# Mutations in a minibinder directed at a Thorarchaeota N-acetyltransferase domain

The target is an N-acetyltransferase domain-containing protein from Candidatus Thorarchaeota. The site spans helices, strands and loops, and mixes aromatic and aliphatic surfaces with charged side chains of both signs.

Target sequence: MIRRVQLNDIDDIMVIERQSFPIPWEYSIFLNICLHCGEKTSSKSKALFMDVMEKNGRVIGYAVWELDSSKSRGHILNLAIQQDERRRGNGRILLTHVINHLRSNGIRLCRLEVRESNIPARALYEGYGFIVSSKISEYYFDEDAIVYTLYL

Starting minibinder, 66 residues: MKKRIMRYKARALVFKEKTEDGKIIYRIYLIDPKTREQKEIILEYADSVNVIIDDDDDSVVITVEE

This is the structural model for those sequences.
């Protein structure tokens, strides 16, 4: 089941975040997203969303995304599935949920960034229909990031 | 009146909170889209805060008047 994030989800989210990313987002980011989810920004054209995938009373995945109605553009800022749940199509289900939300809001494209070495994530996005639109070059010490775009 | 202009290359998440005594607090997270490194900026005592975000080149300009 996919539903809006709640404050008591954040501990489960932090477990998944730390297992999923070498540099995890901090607790305070998830807290503030949860407290302000769905609210329009000062520009009134942007809104930030976070939903969780729940199984047997536990959070097994989450997505954070932003839409900008003035630019007809969506951006997936974070998407992760608990390690033990990744082999079951849950990433595609969660991604479909986000894309359906963007489509229902008249959004014409969706962008995201993925580390070049994150082969499972790249396979997910490419298999879904995202195409490589640019590459963010290494500046000092990190690997390149791949920018993907899905036209809606 | 003192004016500060801060410029960053990052994705920005901007939250606006009202305190119990009616003050406006801006809480701004700057997230590097490549590394995922994060920086938190809290602006508590400003007369005005303006945040300009350009998602195409990941640029953020924060103007603070105190």
């Amino acid at each position: 089941m996919i539903r809006r994030v709640q404050l008591n989800d954040i501990d489960d989210i932090m477990v998944i975040e730390r297992q999923s990313f070498p540099i995890p987002w901090e607790y305070s980011i998830f807290l503030n997203i949860c407290l302000h989810c769905g609210e329009k920004t000062s520009s009134k054209s942007k809104a930030l969303f976070m939903d969780v995938m729940e199984k047997n009373g536990r959070v097994i995945g989450y997505a954070v995304w932003e839409l900008d109605s003035s630019k007809s553009r969506g951006h997936i800022l974070n998407l992760a599935i608990q390690q033990d749940e990744r082999r079951r199509g849950n990433g595609r289900i969660l991604l479909t949920h986000v894309i359906n939300h963007l489509r229902s809001n008249g959004i014409r494209l969706c962008r995201l960034e993925v580390r070049e070495s994150n082969i499972p994530a790249r396979a997910l996005y490419e298999g879904y229909g995202f195409i490589v639109s640019s590459k963010i070059s290494e500046y000092y010490f990190d690997e390149d990031a791949i920018v993907y775009t899905l036209y809606l | 009146m003192k004016k500060r202009i801060m410029r960053y290359k990052a994705r920005a998440l901007v939250f606006k909170e009202k305190t119990e005594d009616g003050k406006i607090i801006y809480r701004i997270y700057l997230i590097d889209p490549k590394t995922r490194e994060q920086k938190e900026i809290i602006l508590e005592y400003a007369d005005s805060v303006n945040v300009i975000i350009d998602d195409d080149d990941d640029s953020v300009v924060i103007t603070v008047e105190e």

All structures and effects on binding described here are computational predictions, and none has been measured. Each design adds one binder mutation to the best design so far, and only improvements are carried forward.

## Design 1: arginine 27 to glycine

In a word, the prediction for arginine 27 to glycine is worse. Arg27, in the binder's second strand, only grazes target Asn32, and glycine has no stable contact. Binder Lys34 also loses its hydrogen bond to the backbone of target Ser137. With so little direct contact at stake, the cost may reflect glycine's tendency to destabilize strands.

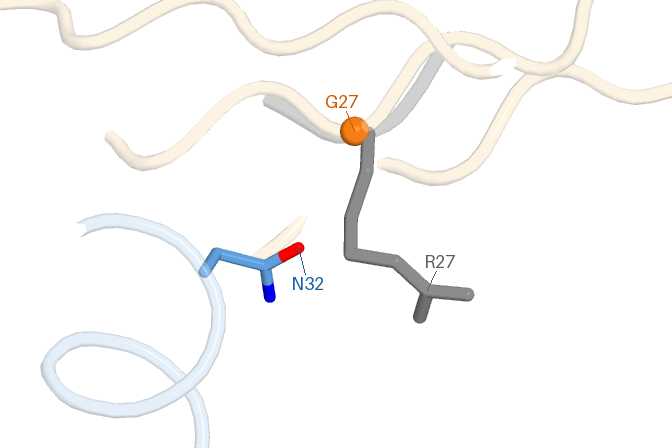
Arginine 27 to glycine beside target Asn32, with the old side chain in gray, the new residue in orange and the target in blue. Here and below, any dashes link polar atoms that lie close in one sampled model; the discussion ignores those that don't recur across predictions.

## Design 2: glutamate 37 to glutamine

Glutamate 37 to glutamine leaves predicted binding essentially where it was. Both side chains rest against target Ile23 from the binder's third strand, which suggests that this contact does not depend on the negative charge.

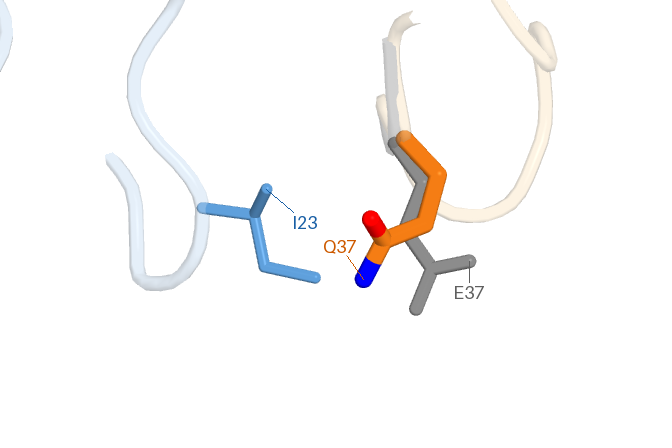
Glutamate 37 to glutamine, with target Ile23.

## Design 3: arginine 36 to leucine

If arginine 36 is changed to leucine, the computed verdict is severe impairment. Arg36, in the binder's third strand, forms a salt bridge with target Glu17, lies against Phe21, Ile23 and Trp25, and hydrogen bonds to the Ile23 backbone. With leucine, the binder cannot be placed reliably on the target. Leucine offers nonpolar surface, but probably cannot make up for arginine's reach and polar tip.

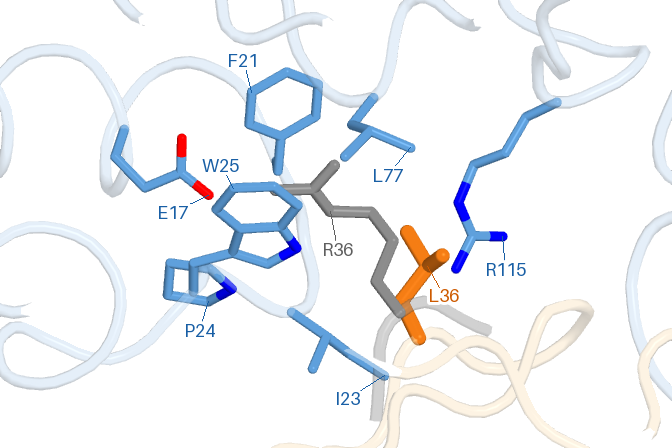
Arginine 36 to leucine, with target residues including Glu17, Phe21, Ile23 and Trp25.

## Design 4: arginine 27 to lysine

The predicted effect of arginine 27 to lysine is best summed up as neutral. Lysine brushes target Asn32 as arginine does, although binder Tyr29 loses its hydrogen bond to target Ser28. Set beside glycine, this suggests that either long, basic side chain supports the strand adequately.

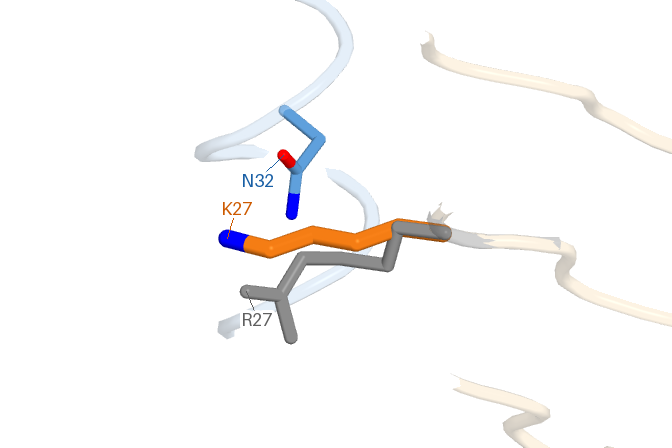
Arginine 27 to lysine, with target Asn32.

## Design 5: lysine 34 to phenylalanine

Lysine 34 to phenylalanine pushes predicted binding upward, making this the best design so far. From a binder loop, Lys34 contacts target Ile136 and hydrogen bonds to the Ser137 backbone. Phenylalanine gives up that bond but settles against target Glu113, Ile136, Tyr139, Ala145 and Val147, while its backbone hydrogen bonds to Arg115. This largely nonpolar patch probably suits an aromatic ring better than a flexible, charged chain.

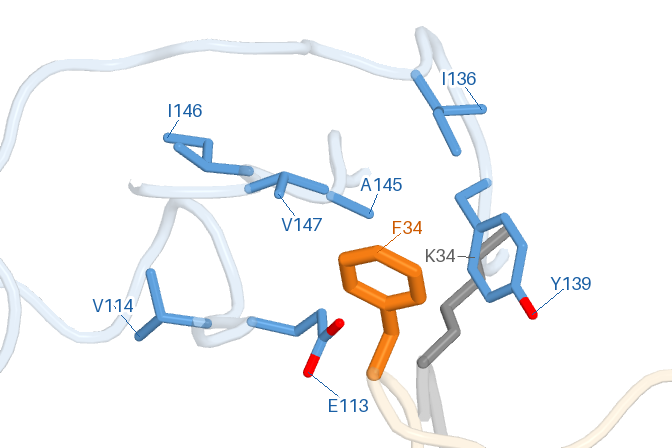
Lysine 34 to phenylalanine, with target residues including Glu113, Ile136, Tyr139, Ala145 and Val147.

## Design 6: arginine 36 to lysine

When arginine 36 to lysine is introduced into the Phe34 design, modelled binding is impaired. Lysine keeps the charge but only skims target Ile23, losing the Glu17 salt bridge, the backbone hydrogen bond and the aromatic contacts. New salt bridges from binder Asp54, Asp56 and Asp57 do not compensate. The site appears to need arginine's flat guanidinium group as well as its charge.

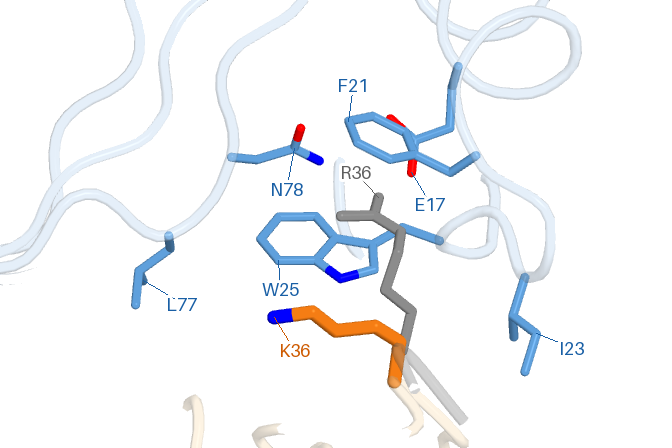
Arginine 36 to lysine, with target residues including Glu17, Phe21, Ile23 and Trp25.

## Design 7: glutamine 38 to arginine

In short, glutamine 38 to arginine is predicted to be worse. Gln38, in the binder's third strand, hydrogen bonds to the backbone of target Pro24 and Glu26 and lies against Trp25 and Ile29. Arginine retains Ile29 and gains a salt bridge with Glu26, but loses the backbone bonds and the Trp25 contact. The ion pair seems a poor exchange for a closely fitted amide.

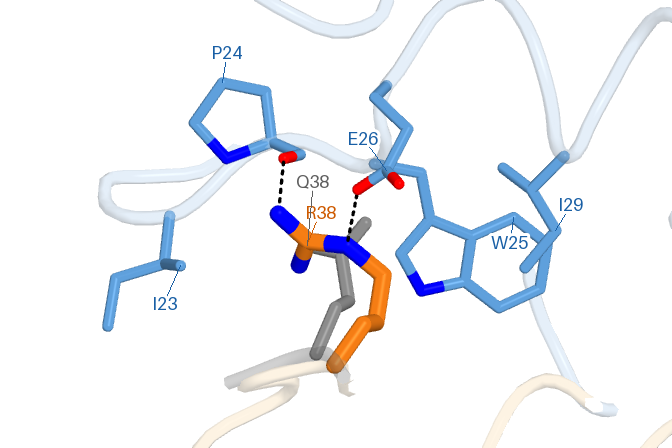
Glutamine 38 to arginine, with target Ile23, Pro24, Trp25, Glu26 and Ile29.

## Design 8: glutamate 37 to glutamine

Glutamate 37 to glutamine, now alongside Phe34, moves computed binding neither up nor down. Either residue makes only glancing contact with target Ile23. The backbone hydrogen bond from binder Phe34 to target Arg115 disappears without evident cost.

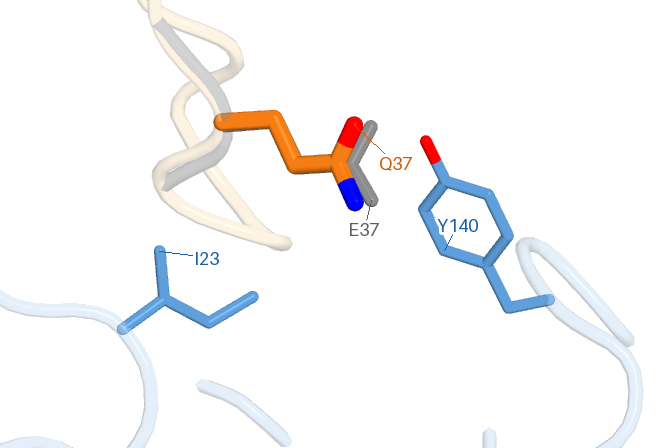
Glutamate 37 to glutamine, with target Ile23 and Tyr140.

## Design 9: isoleucine 31 to leucine

If isoleucine 31 is changed to leucine, the expected result is no appreciable change. Ile31, in the binder's second strand, touches target Trp25 and Ile29, whereas leucine keeps only Trp25. Contacts shift elsewhere too, with binder Phe34 leaving target Glu113 and Ile136 and meeting Glu143. The gains and losses may roughly cancel.

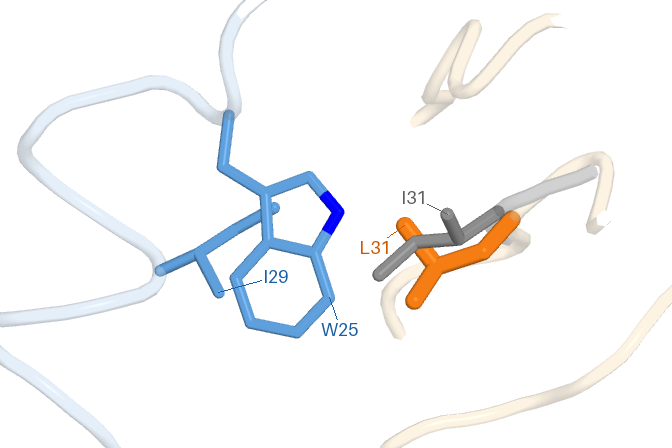
Isoleucine 31 to leucine, with target Trp25 and Ile29.

## Design 10: leucine 13 to methionine

In a word, leucine 13 to methionine is computed to be neutral. Leu13, in the binder's first strand, sits against target Ile33 and Leu48, and methionine additionally reaches Trp25. Its greater flexibility may offset the extra contact.

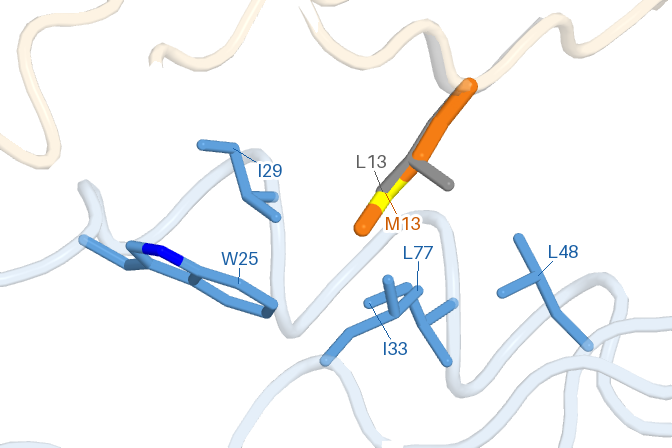
Leucine 13 to methionine, with target residues including Trp25, Ile33 and Leu48.

## Design 11: glutamate 40 to lysine

Glutamate 40 to lysine raises predicted binding, and Lys40 joins Phe34 in the best design so far. This third-strand position scarcely reaches target Ser28 before or after, so its own contacts do not explain the gain. Elsewhere, binder Asp56 and Asp57 gain salt bridges with target Lys71 and Arg73, respectively, while binder Tyr29 loses its packing against target Asn32. The benefit may be indirect.

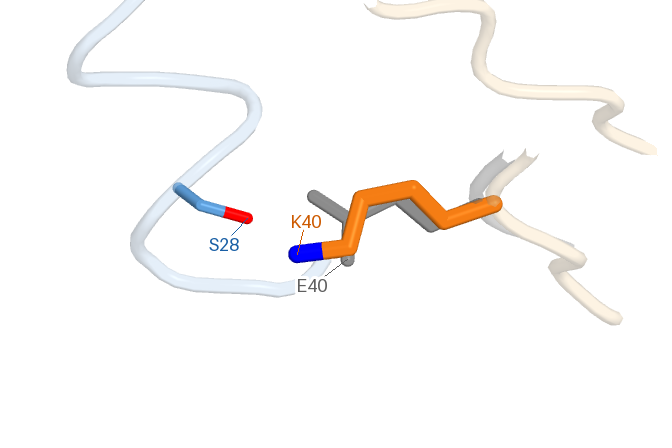
Glutamate 40 to lysine, with target Ser28.

## Design 12: arginine 36 to lysine

If arginine 36 to lysine is introduced with Lys40 present, the predicted verdict is a large impairment. The salt bridge to target Glu17, the Phe21 contact and the hydrogen bond to the Ile23 backbone give way to faint contacts with Ile23, Trp25 and Leu77. Binder Ile31, Asp32 and Pro33 also lose contacts, suggesting that Arg36 helps seat the neighboring segment.

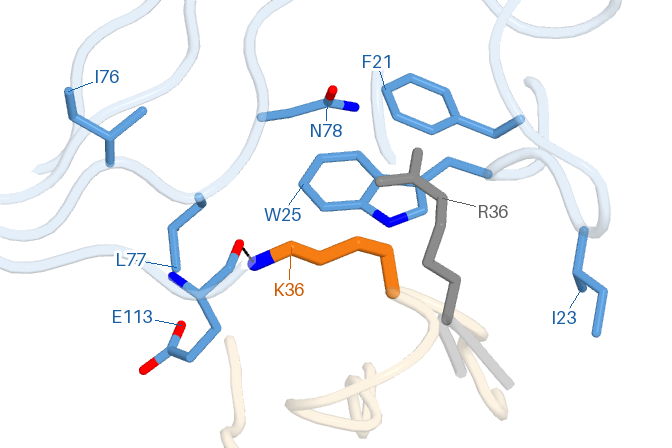
Arginine 36 to lysine, with target residues including Phe21, Ile23, Trp25 and Leu77.

## Design 13: arginine 36 to tryptophan

Put briefly, the prediction for arginine 36 to tryptophan is far worse. No trustworthy bound arrangement emerges, so new contacts cannot be assigned. Tryptophan is flat, but it is bulky and cannot form a salt bridge with target Glu17. Together with leucine and lysine, it points to a need for arginine's combination of shape, charge and hydrogen bonding.

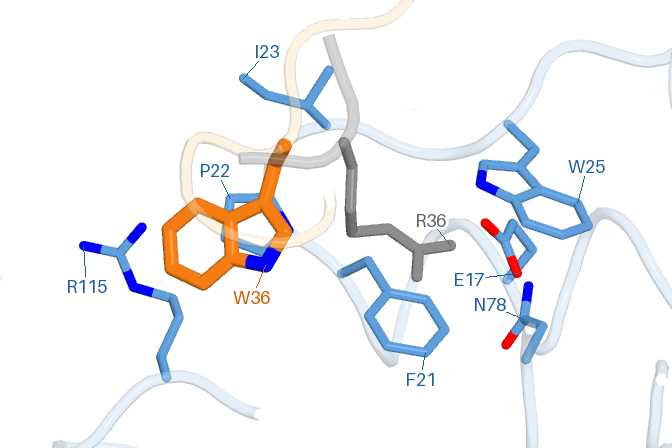
Arginine 36 to tryptophan, with target residues including Glu17, Phe21, Ile23 and Trp25.

## Design 14: glutamine 38 to lysine

Glutamine 38 to lysine drives modelled binding sharply downward and leaves the binder's placement uncertain. Glutamine's amide can both donate and accept hydrogen bonds, whereas lysine's ammonium group only donates. Lysine therefore probably cannot reproduce the pairing with the backbone of target Pro24 and Glu26.

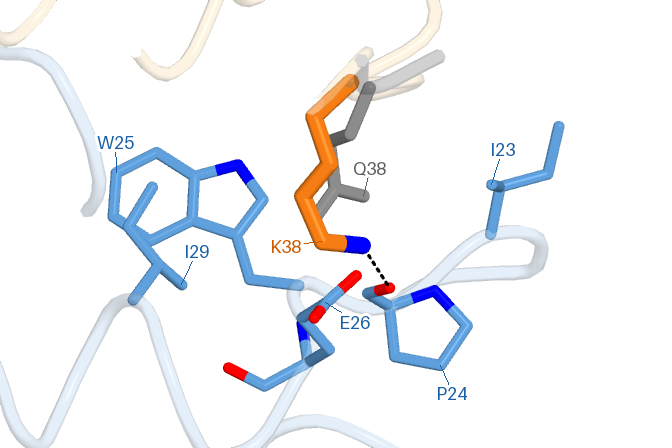
Glutamine 38 to lysine, with target Ile23, Pro24, Trp25, Glu26 and Ile29.

## Design 15: arginine 11 to lysine

When arginine 11 is changed to lysine, the computed verdict is improvement, and Lys11 is carried forward with Phe34 and Lys40. Arg11, in the binder's first strand, hydrogen bonds to target His75 and forms a salt bridge with Glu113. Lysine gives up both, keeps the packing against target His75 and Leu77, and pairs with Glu66, despite the like charge of target Lys46 nearby. Binder Asp57 also gains contact with target Arg111. The slimmer side chain may fit this charged surface better.

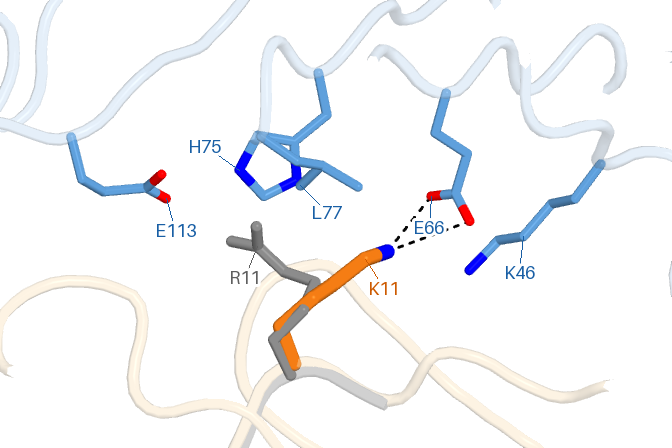
Arginine 11 to lysine, with target Lys46, Glu66, His75, Leu77 and Glu113.

## Design 16: aspartate 56 to tryptophan

In a word, aspartate 56 to tryptophan is predicted to be worse. Asp56, in the binder's fourth strand, forms salt bridges with target Lys71 and Arg73, while tryptophan merely brushes Lys46 and Lys71. Binder Phe34 also shifts away from target Glu113 and Ile136. This basic patch seems to favor a carboxylate over a large neutral ring.

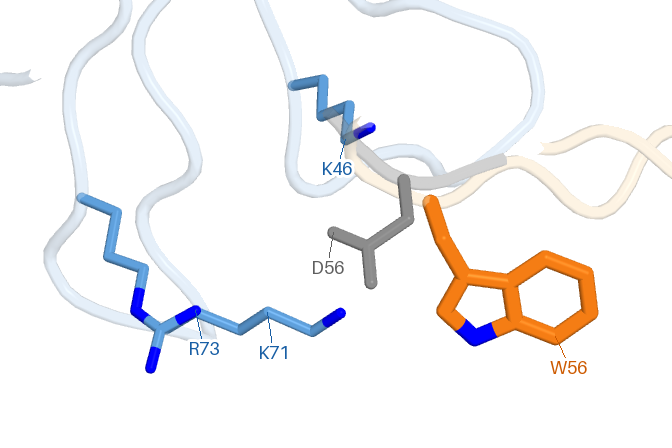
Aspartate 56 to tryptophan, with target Lys46, Lys71 and Arg73.

## Design 17: glutamine 38 to arginine

Glutamine 38 to arginine, now with Lys11 and Lys40 present, lowers predicted binding steeply. Arginine again forms a salt bridge with target Glu26 at the expense of the backbone hydrogen bonds and the Trp25 contact. Binder Arg36 also loses its packing against target Ile23, which may contribute to the larger penalty.

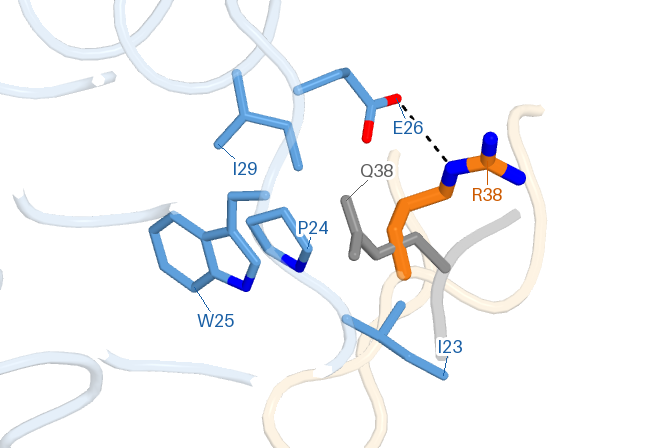
Glutamine 38 to arginine, with target Ile23, Pro24, Trp25, Glu26 and Ile29.

## Design 18: phenylalanine 34 to lysine

If phenylalanine 34 is returned to lysine, binding is expected to be greatly impaired. Lysine touches target Ile136 and Ala145 and restores the hydrogen bond to the Ser137 backbone, but loses Glu113 and Tyr139. Binder Thr35 also parts from target Tyr140. The reversal supports the inference that broad packing is worth more here than that hydrogen bond.

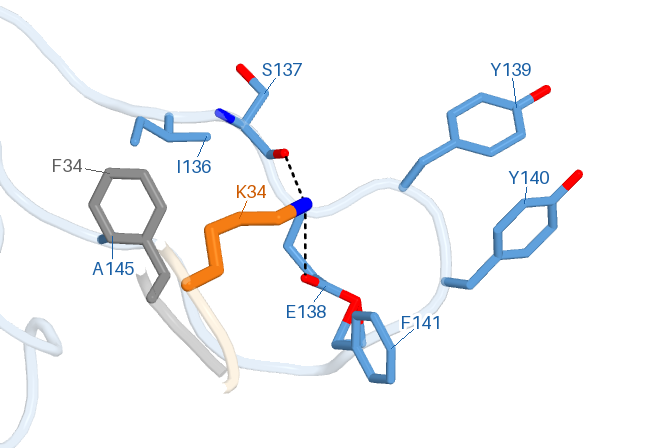
Phenylalanine 34 to lysine, with target residues including Ile136, Ser137, Tyr139, Tyr140 and Ala145.

## The final design

The best design overall is design 15, which combines lysine 34 to phenylalanine, glutamate 40 to lysine and arginine 11 to lysine. It is predicted to bind far better than the starting minibinder, and its interface is modelled with confidence.

Final sequence: MKKRIMRYKAKALVFKEKTEDGKIIYRIYLIDPFTREQKKIILEYADSVNVIIDDDDDSVVITVEE

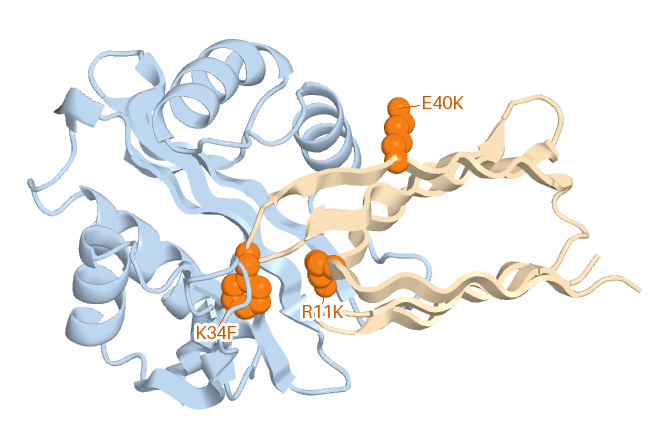
The final complex, with the target in pale blue, the binder in pale orange and the side chains that differ from the start as orange spheres.

## What the predictions favor

The predictions favor arginine at binder position 36 and glutamine at 38, which engage the target loop from Phe21 to Glu26 through packing and backbone hydrogen bonds, with the arginine also pairing with target Glu17. Leucine, lysine and tryptophan are best avoided at 36, as are arginine and lysine at 38.

At binder position 34, they favor phenylalanine over lysine against target Ile136, Tyr139 and Ala145. They also favor lysine over arginine at 11, near target Glu66, and aspartate over tryptophan at 56, facing target Lys71 and Arg73. Lysine is preferred to glutamate at 40, although no direct contact explains why.

Binder positions 13 and 31 supply nonpolar packing and tolerate the similar side chains tried, while binder Phe15 and Tyr29 contact a target helix but remain untested. At the edge of the interface, the predictions allow glutamate or glutamine at binder position 37 and arginine or lysine at 27, but disfavor glycine at that second-strand position.